# A nanobody against a helical face of an N-acetyltransferase

A surface that mixes charged and nonpolar side chains poses an awkward problem: a binder must cover the greasy parts while repaying any charge it strips of water. The site here, on an N-acetyltransferase from Companilactobacillus, was a largely helical surface of that kind. All structures and binding effects below came from computation, with nothing measured.

Target: MELNHEDGRFYLEDNGKTIGELTYSKVEDNVISLDYTYVDEAYRGQGLAGRLFNAVVDFSDLKGLKIVPVCEYAKAAFENRPEIRFLLTENYQKLLKGEK

Starting nanobody: QVQLVESGGGLVQPGGSLRLSCAASGFTSGRIYNTWVRQAPGKGPEWIATIGILGTKYYDDSTKGRFTISRDNAKNTLYLQMTSLKPEDTALYYCAKLLYRNGRFRASGIAYRGPGTQVTVSS

Predicted structure:
Amino acid sequence: MELNHEDGRFYLEDNGKTIGELTYSKVEDNVISLDYTYVDEAYRGQGLAGRLFNAVVDFSDLKGLKIVPVCEYAKAAFENRPEIRFLLTENYQKLLKGEK
Amino acid sequence: QVQLVESGGGLVQPGGSLRLSCAASGFTSGRIYNTWVRQAPGKGPEWIATIGILGTKYYDDSTKGRFTISRDNAKNTLYLQMTSLKPEDTALYYCAKLLYRNGRFRASGIAYRGPGTQVTVSS
Repeated sequence: MELNHEDGRFYLEDNGKTIGELTYSKVEDNVISLDYTYVDEAYRGQGLAGRLFNAVVDFSDLKGLKIVPVCEYAKAAFENRPEIRFLLTENYQKLLKGEK
Repeated sequence: QVQLVESGGGLVQPGGSLRLSCAASGFTSGRIYNTWVRQAPGKGPEWIATIGILGTKYYDDSTKGRFTISRDNAKNTLYLQMTSLKPEDTALYYCAKLLYRNGRFRASGIAYRGPGTQVTVSS
């Protein structure tokens, strides 16, 4: 399975068929929102959503971008992995800690 | 303090292979050094490859398909497997933390504290 990237989207292909994707949007010059994560039902249980998530997080870290998780997969992933929360926007980090 | 020790360089004939290592110490996490950079005499630093903290790999077009970056998190060690080496690959190779600024890659000052490892490709 091949991991591919285009502006606003990471996606996985299997023999030319798109089987999963994660989409993101630029919300500020240095901030992206993680909007949508999908994996074809036939391909679930193989950690593919995690591969898409890891790719966008690594992309963000390398580009100096901060993240606002919007889709439920991304929200849960940052809640379960404190070691990458430094990539969240400051406002979102405060929200997770119950701060204003 | 951070200490980086690059190793695995040497003299090799064109078409040969080398595996470079970069061992990091003095960090709570050595994963922040994630990039190979090379510098030939009289030239600026050239980005080669980066591995993200979550394992995504990126390569410069000139070495794509010939070089493979990897990391052993248990040993806190970054690797560069080089194959099909060419004379133009001759350079001093360093590990670095990649800084992306104004559309340009820029090596961290910490990455240039080690001696680097020399790769020389010559008949």

Each variant was built on the best design so far, the template, and compared with it. Numbering runs sequentially along each chain rather than by an antibody scheme. All changes were in the nanobody, and target residues are labelled as such.

## The CDR loops and the target helix

The starting nanobody had no reliable placement on the target, so Y100→S and R101→F in CDR3 replaced residues with no assignable partners. This binder was a weaker predicted hit than the template. It could not be placed either, which left the loss unexplained.

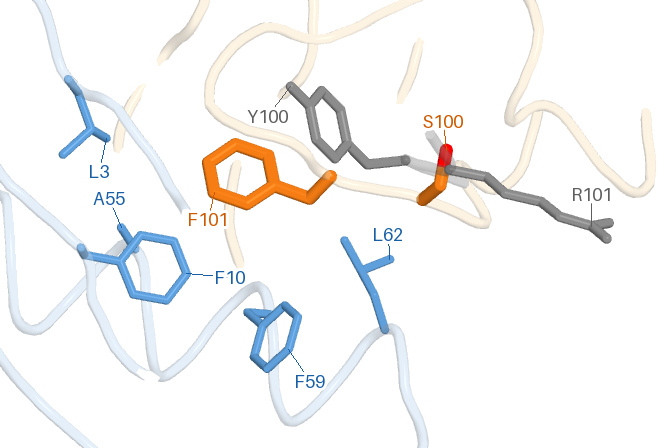
Y100→S and R101→F near target F10, F59 and L62, with the old binder laid onto the new pose (old side chains gray, new ones orange, target residues blue). The close-ups each come from a single predicted structure, whose polar contacts are dashed; some don't hold up in repeat predictions, and the text doesn't count them.

Y33→A in CDR1 and Y58→F in CDR2 were made on the same unplaced template. Predicted affinity increased greatly, and both changes were kept. The nanobody now settled with F58 against target F10, D58, F59 and L62, while A33 made no lasting contact. Removing a hydroxyl plausibly suited this mostly nonpolar patch, although trimming Y33 may also have mattered.

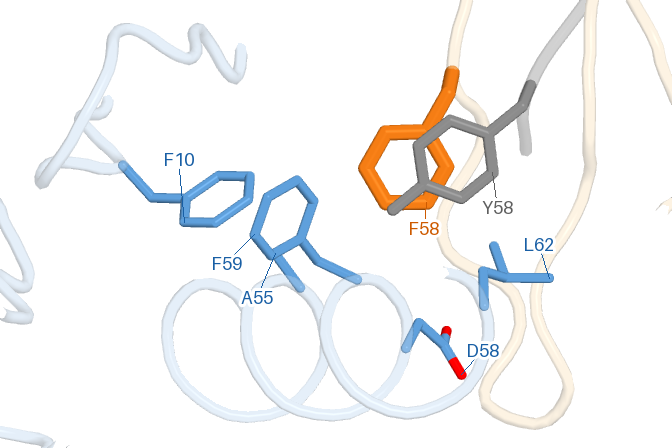
Y58→F among target F10, A55, D58, F59 and L62.

Next came L54→F and L99→K. L54 lay against target N54, V57, D58 and I84, and L99 only grazed target L62. The variant gained predicted affinity and became the template. F54 kept the leucine's partners and its backbone hydrogen bond to target D58, while K99 had no steady partner. Elsewhere, R101 gained a backbone-to-backbone bond with target L62, and F58 lost target F10. The larger ring may have covered its patch better, but a shift in CDR3 could also account for the gain.

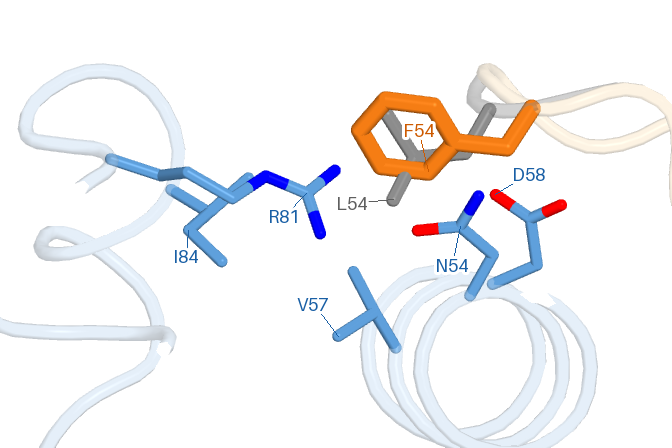
L54→F beside target N54, V57, D58, R81 and I84.

## Around target D58 and L62

G55→I was paired with N102→D. The backbone of G55 hydrogen-bonded to target D58, and N102 brushed target N30 and K63. Against the template, the variant lost heavily on modelled affinity and had no dependable pose. A branched residue may have distorted a turn that relied on glycine, though the new charge in CDR3 could have contributed.

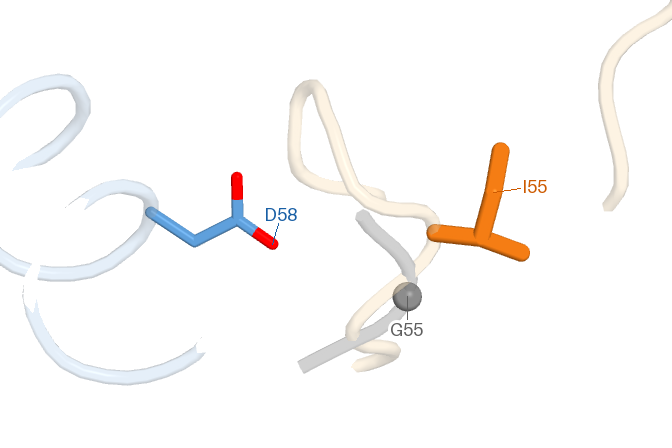
G55→I next to target D58.

T56→V and F58→Y took a hydroxyl from one position and added one at another. T56 touched target A55 and bonded to target D58 through both backbone and side chain, while F58 rested on target D58, F59 and L62. Predicted binding was judged far worse, and no clear pose remained. Valine cannot make threonine's side-chain bond, and tyrosine put a polar group back at a greasy patch, so both were plausible causes.

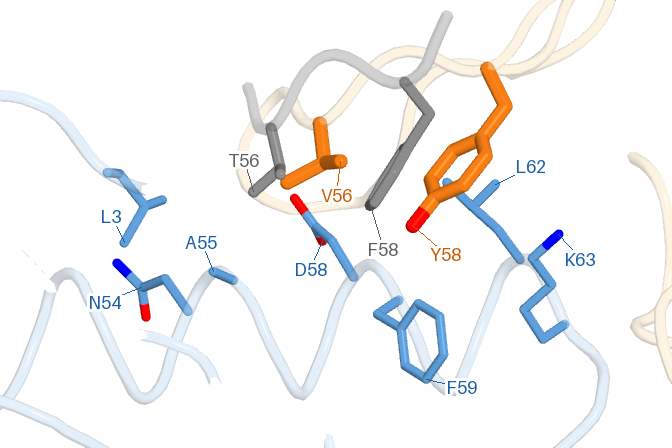
T56→V and F58→Y near target A55, D58, F59 and L62.

R101→F was then tried alone, at the residue whose backbone paired with that of target L62. This binder was a comparable predicted hit to the template and was not adopted. F101 kept the bond and added packing against target L62 and K63. The useful interaction here probably belonged to the main chain, which either residue could supply.

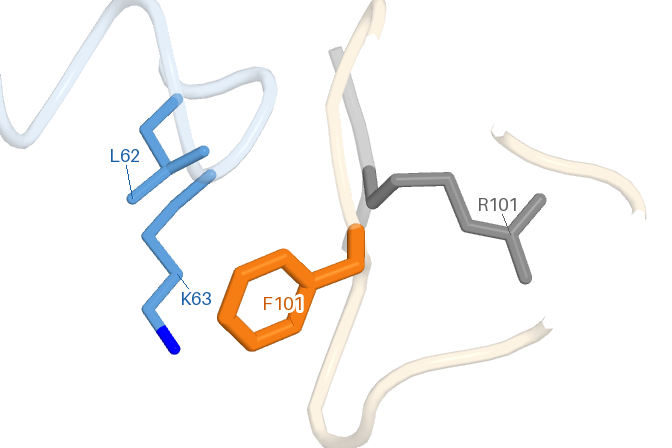
R101→F beside target L62 and K63.

I53→L and F58→P altered a residue whose backbone bonded to target D58, together with the ring lying over target F59 and L62. Computed affinity decreased sharply, and the nanobody could no longer be placed with confidence. Proline both removes the ring and restricts the backbone, making it the likelier cause, but the leucine was not tested separately.

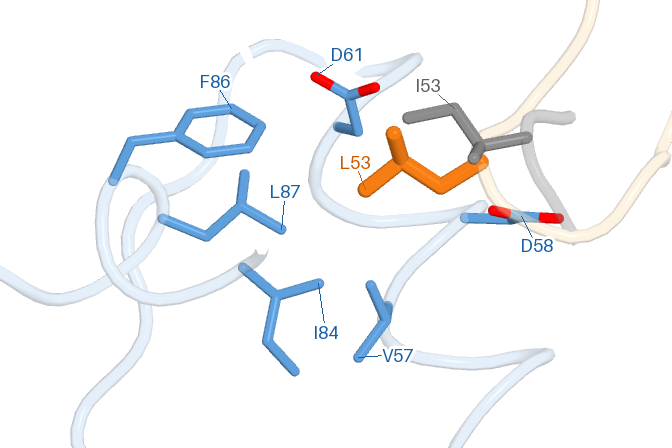
I53→L near target V57, D58, D61 and I84.

Another variant combined G52→K with F58→L. G52 just reached target D58, which F58 also covered along with target F59 and L62. The variant lost much of its predicted affinity and had no settled pose. There may have been no room for a side chain at position 52, even one of opposite charge to the aspartate, and leucine offered less flat surface than the ring.

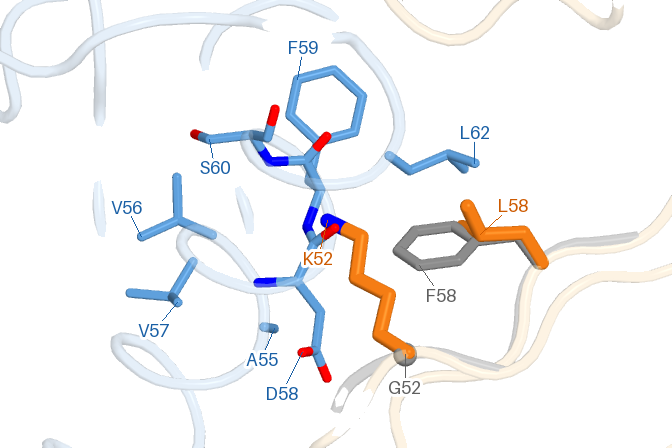
G52→K and F58→L, laid onto the earlier design's pose, near target D58, F59 and L62.

F54→D and T56→N replaced the ring against target V57 and I84 and the hydroxyl bonded to target D58. Against the template, this variant lost badly on predicted affinity, with no trustworthy pose. An aspartate would give up nonpolar packing and bring a negative charge near the target's own, while asparagine may not have matched threonine's bonding geometry.

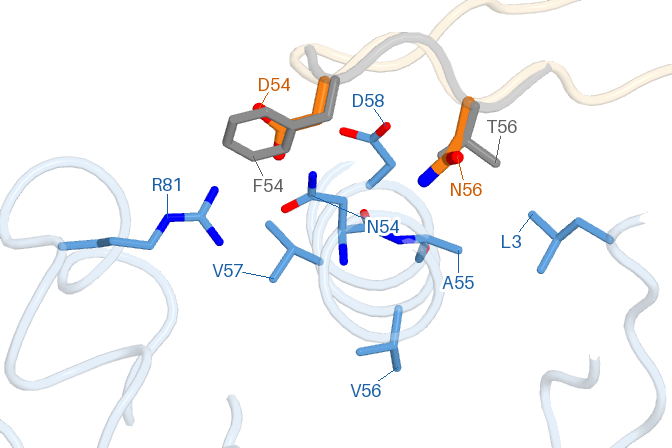
F54→D and T56→N, laid onto the earlier design's pose, near target N54, V57, D58 and R81.

T56→I came with Y100→T. T56 sat against target A55 and D58, and Y100 against target G64. Modelled binding was judged worse. I56 preserved the packing and the backbone bond but lacked the side-chain bond to target D58. T100 only skimmed target L62 and G64, and F54 picked up target R81. The missing hydrogen bond and the looser CDR3 packing could each have contributed.

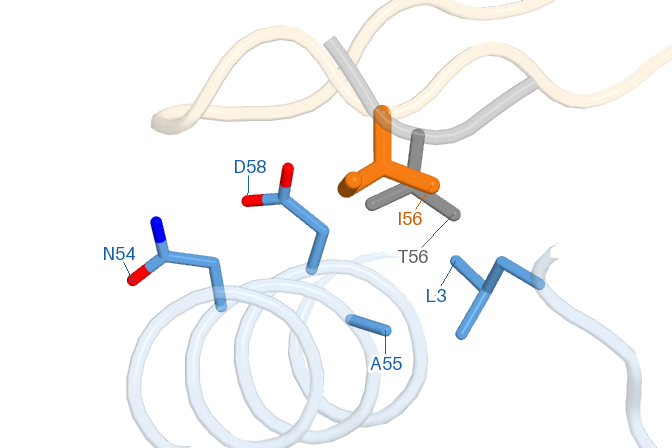
T56→I beside target L3, N54, A55 and D58.

## CDR1 and the CDR2 face

I32→A shortened a CDR1 residue that had no persistent contact with the target. The resulting binder was a stronger predicted hit and became the template. A32 had no steady contact either, so the contacts did not explain the gain. An indirect effect on loop shape was one possibility.

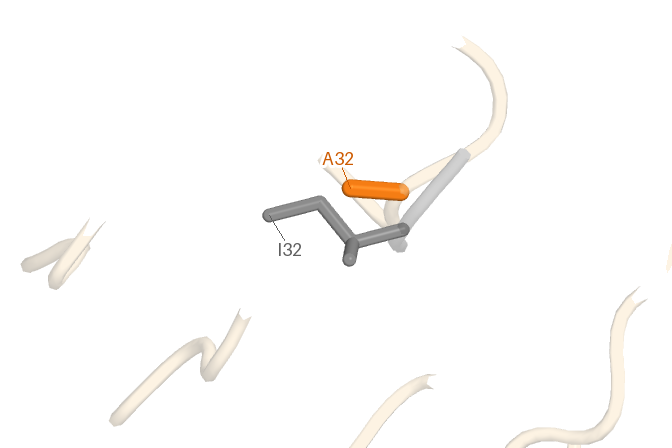
I32→A, with no target residue close enough to be drawn.

F58→M, on its own, exchanged the ring over target D58, F59 and L62 for a flexible nonpolar chain. Predicted affinity decreased steeply. M58 still reached target D58 and L62 but lost target F59. Hydrophobicity alone was apparently insufficient, and the position seemed to need a ring that could meet the target's phenylalanine.

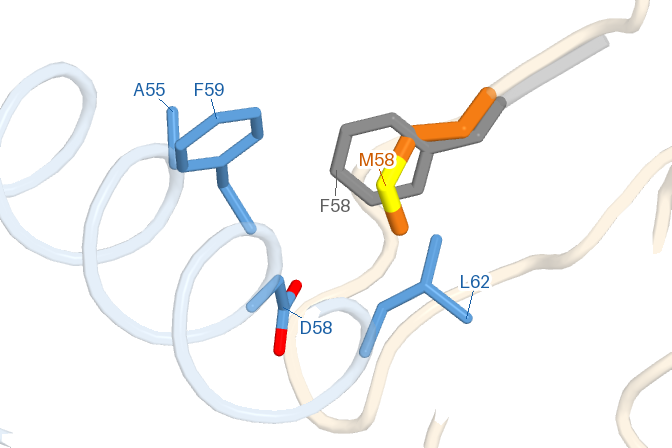
F58→M among target A55, D58, F59 and L62.

G52→K and F54→K introduced two lysines, one where glycine grazed target D58 and one where the ring covered target N54, V57, D58 and I84. The variant lost a great deal of computed affinity and had no reliable placement. Any attraction to the aspartate was presumably outweighed by crowding, lost nonpolar packing or both.

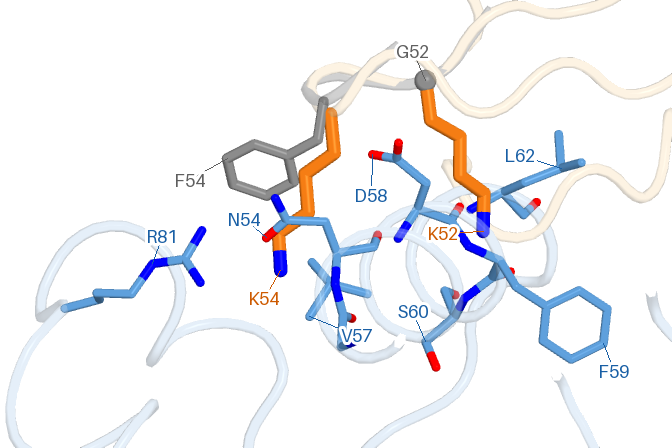
G52→K and F54→K, laid onto the earlier design's pose, near target N54, V57, D58 and R81.

F58→Y was then combined with Y100→N. F58 lay on target D58, F59 and L62, while Y100 by now only brushed target D61, L62 and G64. Against the template, the variant lost by a wide margin on predicted affinity. Y58 retained only target L62, N100 skimmed target G64, and T56 came away from target A55. The added hydroxyl probably pushed CDR2 out of its seat, although the CDR3 change may have shared the cost.

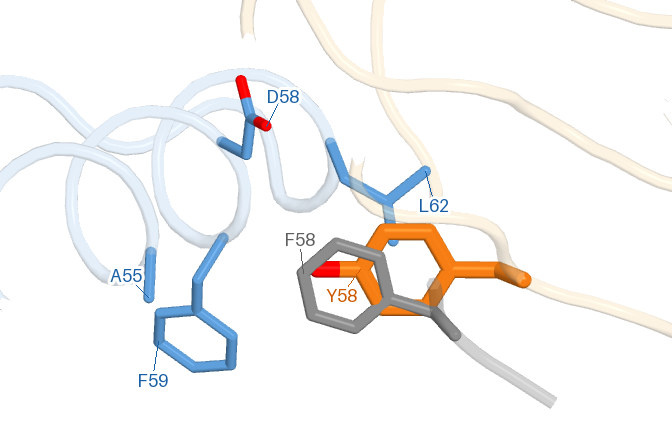
F58→Y beside target A55, D58, F59 and L62.

G30→S and G52→Y gave side chains to two glycines, the first without a steady partner and the second at the edge of target D58. Predicted binding was judged far worse, and the pose became uncertain. As with lysine, bulk at position 52 seemed the likelier problem, though an effect of serine on CDR1 could not be excluded.

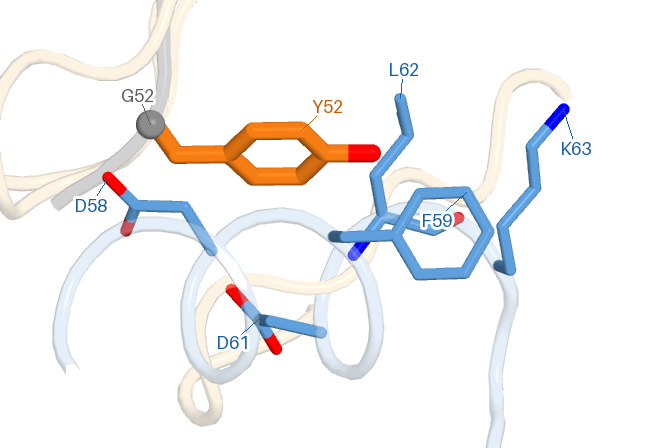
G52→Y, laid onto the earlier design's pose, near target D58, D61 and L62.

## CDR3 and the start of CDR2

R101→F was paired with G103→R. In this template, R101 bonded to and leaned on target L62, with its charge close to the like charge of target K63, while G103 had no regular contact. This binder was a much weaker predicted hit. F101 kept both interactions with target L62, R103 found no steady partner, and Y100 gained packing against target G64. These contacts did not account for the loss, though replacing glycine may have altered the loop's preferred shape.

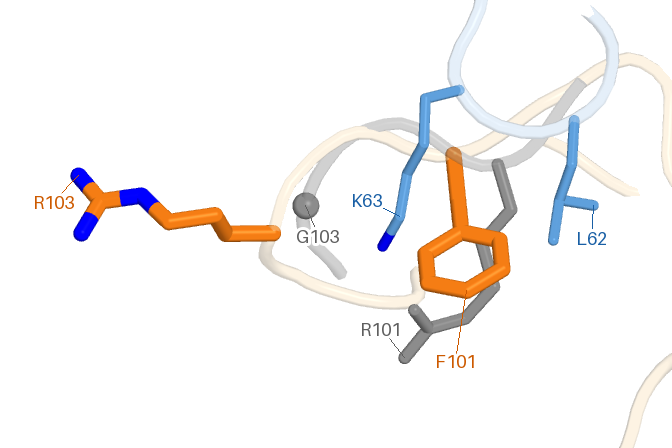
R101→F and G103→R near target L62 and K63.

G52→Y and I53→V changed adjacent residues, one lightly touching target D58 and the other bonded to it through the backbone. Modelled affinity decreased greatly, leaving no convincing pose. Valine was the more conservative change, so suspicion again fell on a side chain crowding the approach to the helix.

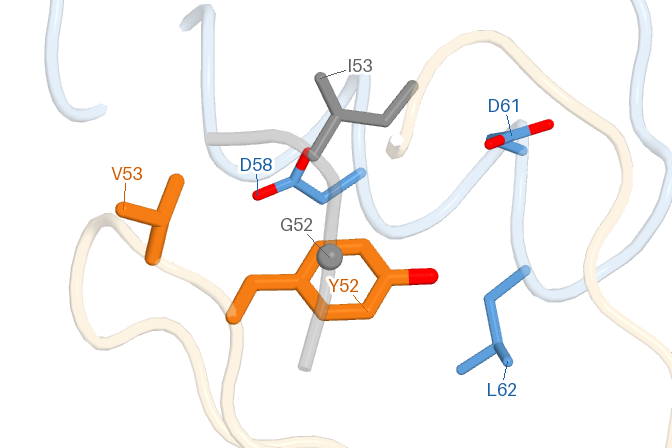
G52→Y and I53→V near target D58, D61 and L62.

G52→Y was also tried with Y100→S, replacing light contacts with target D58 and with target D61, L62 and G64, respectively. The variant suffered a large loss of predicted affinity and could not be placed reliably. Every substitution of G52 had ended this way whatever accompanied it, which suggested a need for glycine, although none was made alone.

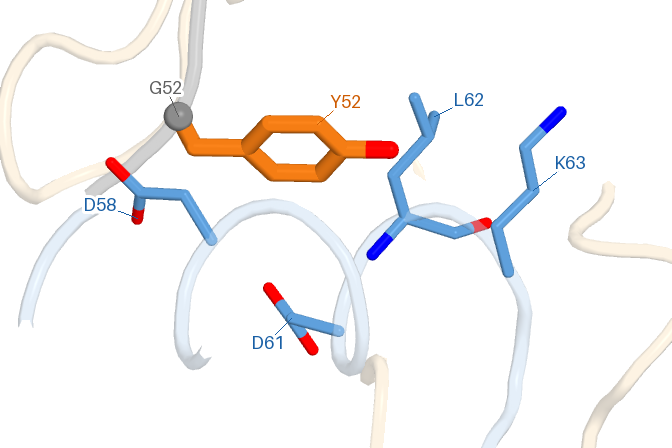
G52→Y, laid onto the earlier design's pose, near target D58, D61, L62 and K63.

Y100→S and G103→R removed the ring that brushed target D61, L62 and G64 and added a long side chain where glycine had no stable contact. Against the template, the variant lost on predicted affinity. S100 had no steady partner, while R103 hydrogen-bonded to target N30 and the backbone of target D29. R101 moved away from target K63 but also lost its backbone bond to target L62. The new bonds apparently did not repay what CDR3 gave up.

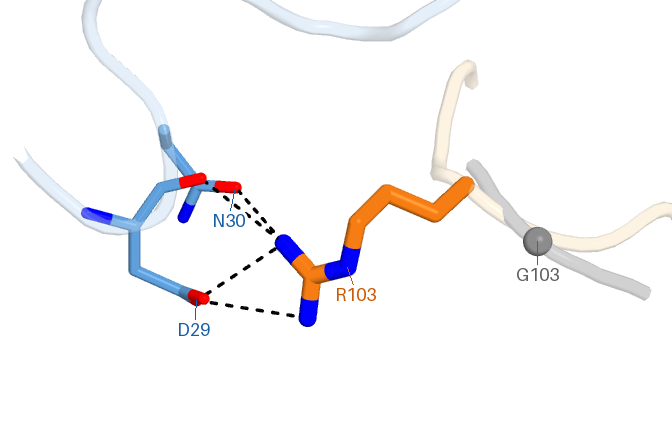
G103→R beside target D29 and N30.

## The interface as a whole

The best design was the template established by I32→A, which also carried Y33→A, L54→F, Y58→F and L99→K. It was predicted to bind far better than the starting nanobody, through a confidently modelled interface.

Final nanobody: QVQLVESGGGLVQPGGSLRLSCAASGFTSGRAANTWVRQAPGKGPEWIATIGIFGTKFYDDSTKGRFTISRDNAKNTLYLQMTSLKPEDTALYYCAKLKYRNGRFRASGIAYRGPGTQVTVSS

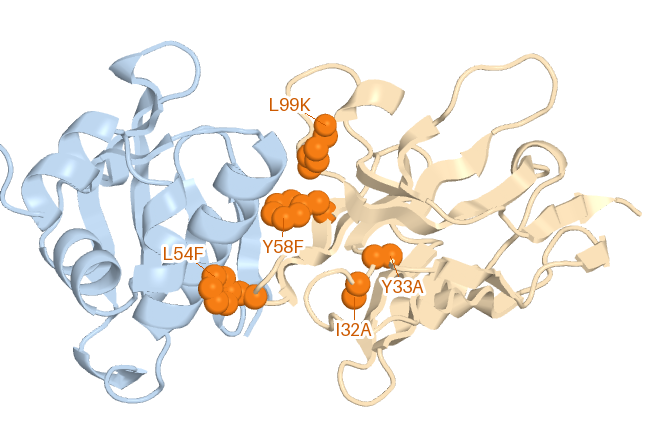
The whole final complex, with the target pale blue, the nanobody pale orange and the side chains that differ from the start as orange spheres.

The predictions favored a binder that surrounded target D58 with hydrogen bonds from CDR2, supplied by the backbones of I53, F54, G55 and T56 and by the T56 hydroxyl. Nonpolar packing flanked these bonds, with F54 against target V57 and I84, F58 against target F59 and L62, and T50 also on target L62. Position 58 showed the clearest preference, for phenylalanine, while position 54 appeared to want a large nonpolar residue. CDR3 held the edge through the backbone bond from R101 to target L62 and a hydrogen bond from N102 to target N30. Away from the contacts, alanine was favored over isoleucine at position 32.

Mostly on the evidence of paired changes, the predictions argued against replacing the glycines at 52, 55 and 103, putting charge at 54, losing threonine at 56, adding a hydroxyl at 58 or shrinking Y100. They favored meeting the target's aspartate with a compact, neutral loop, and did not reliably reward extra contacts at the rim.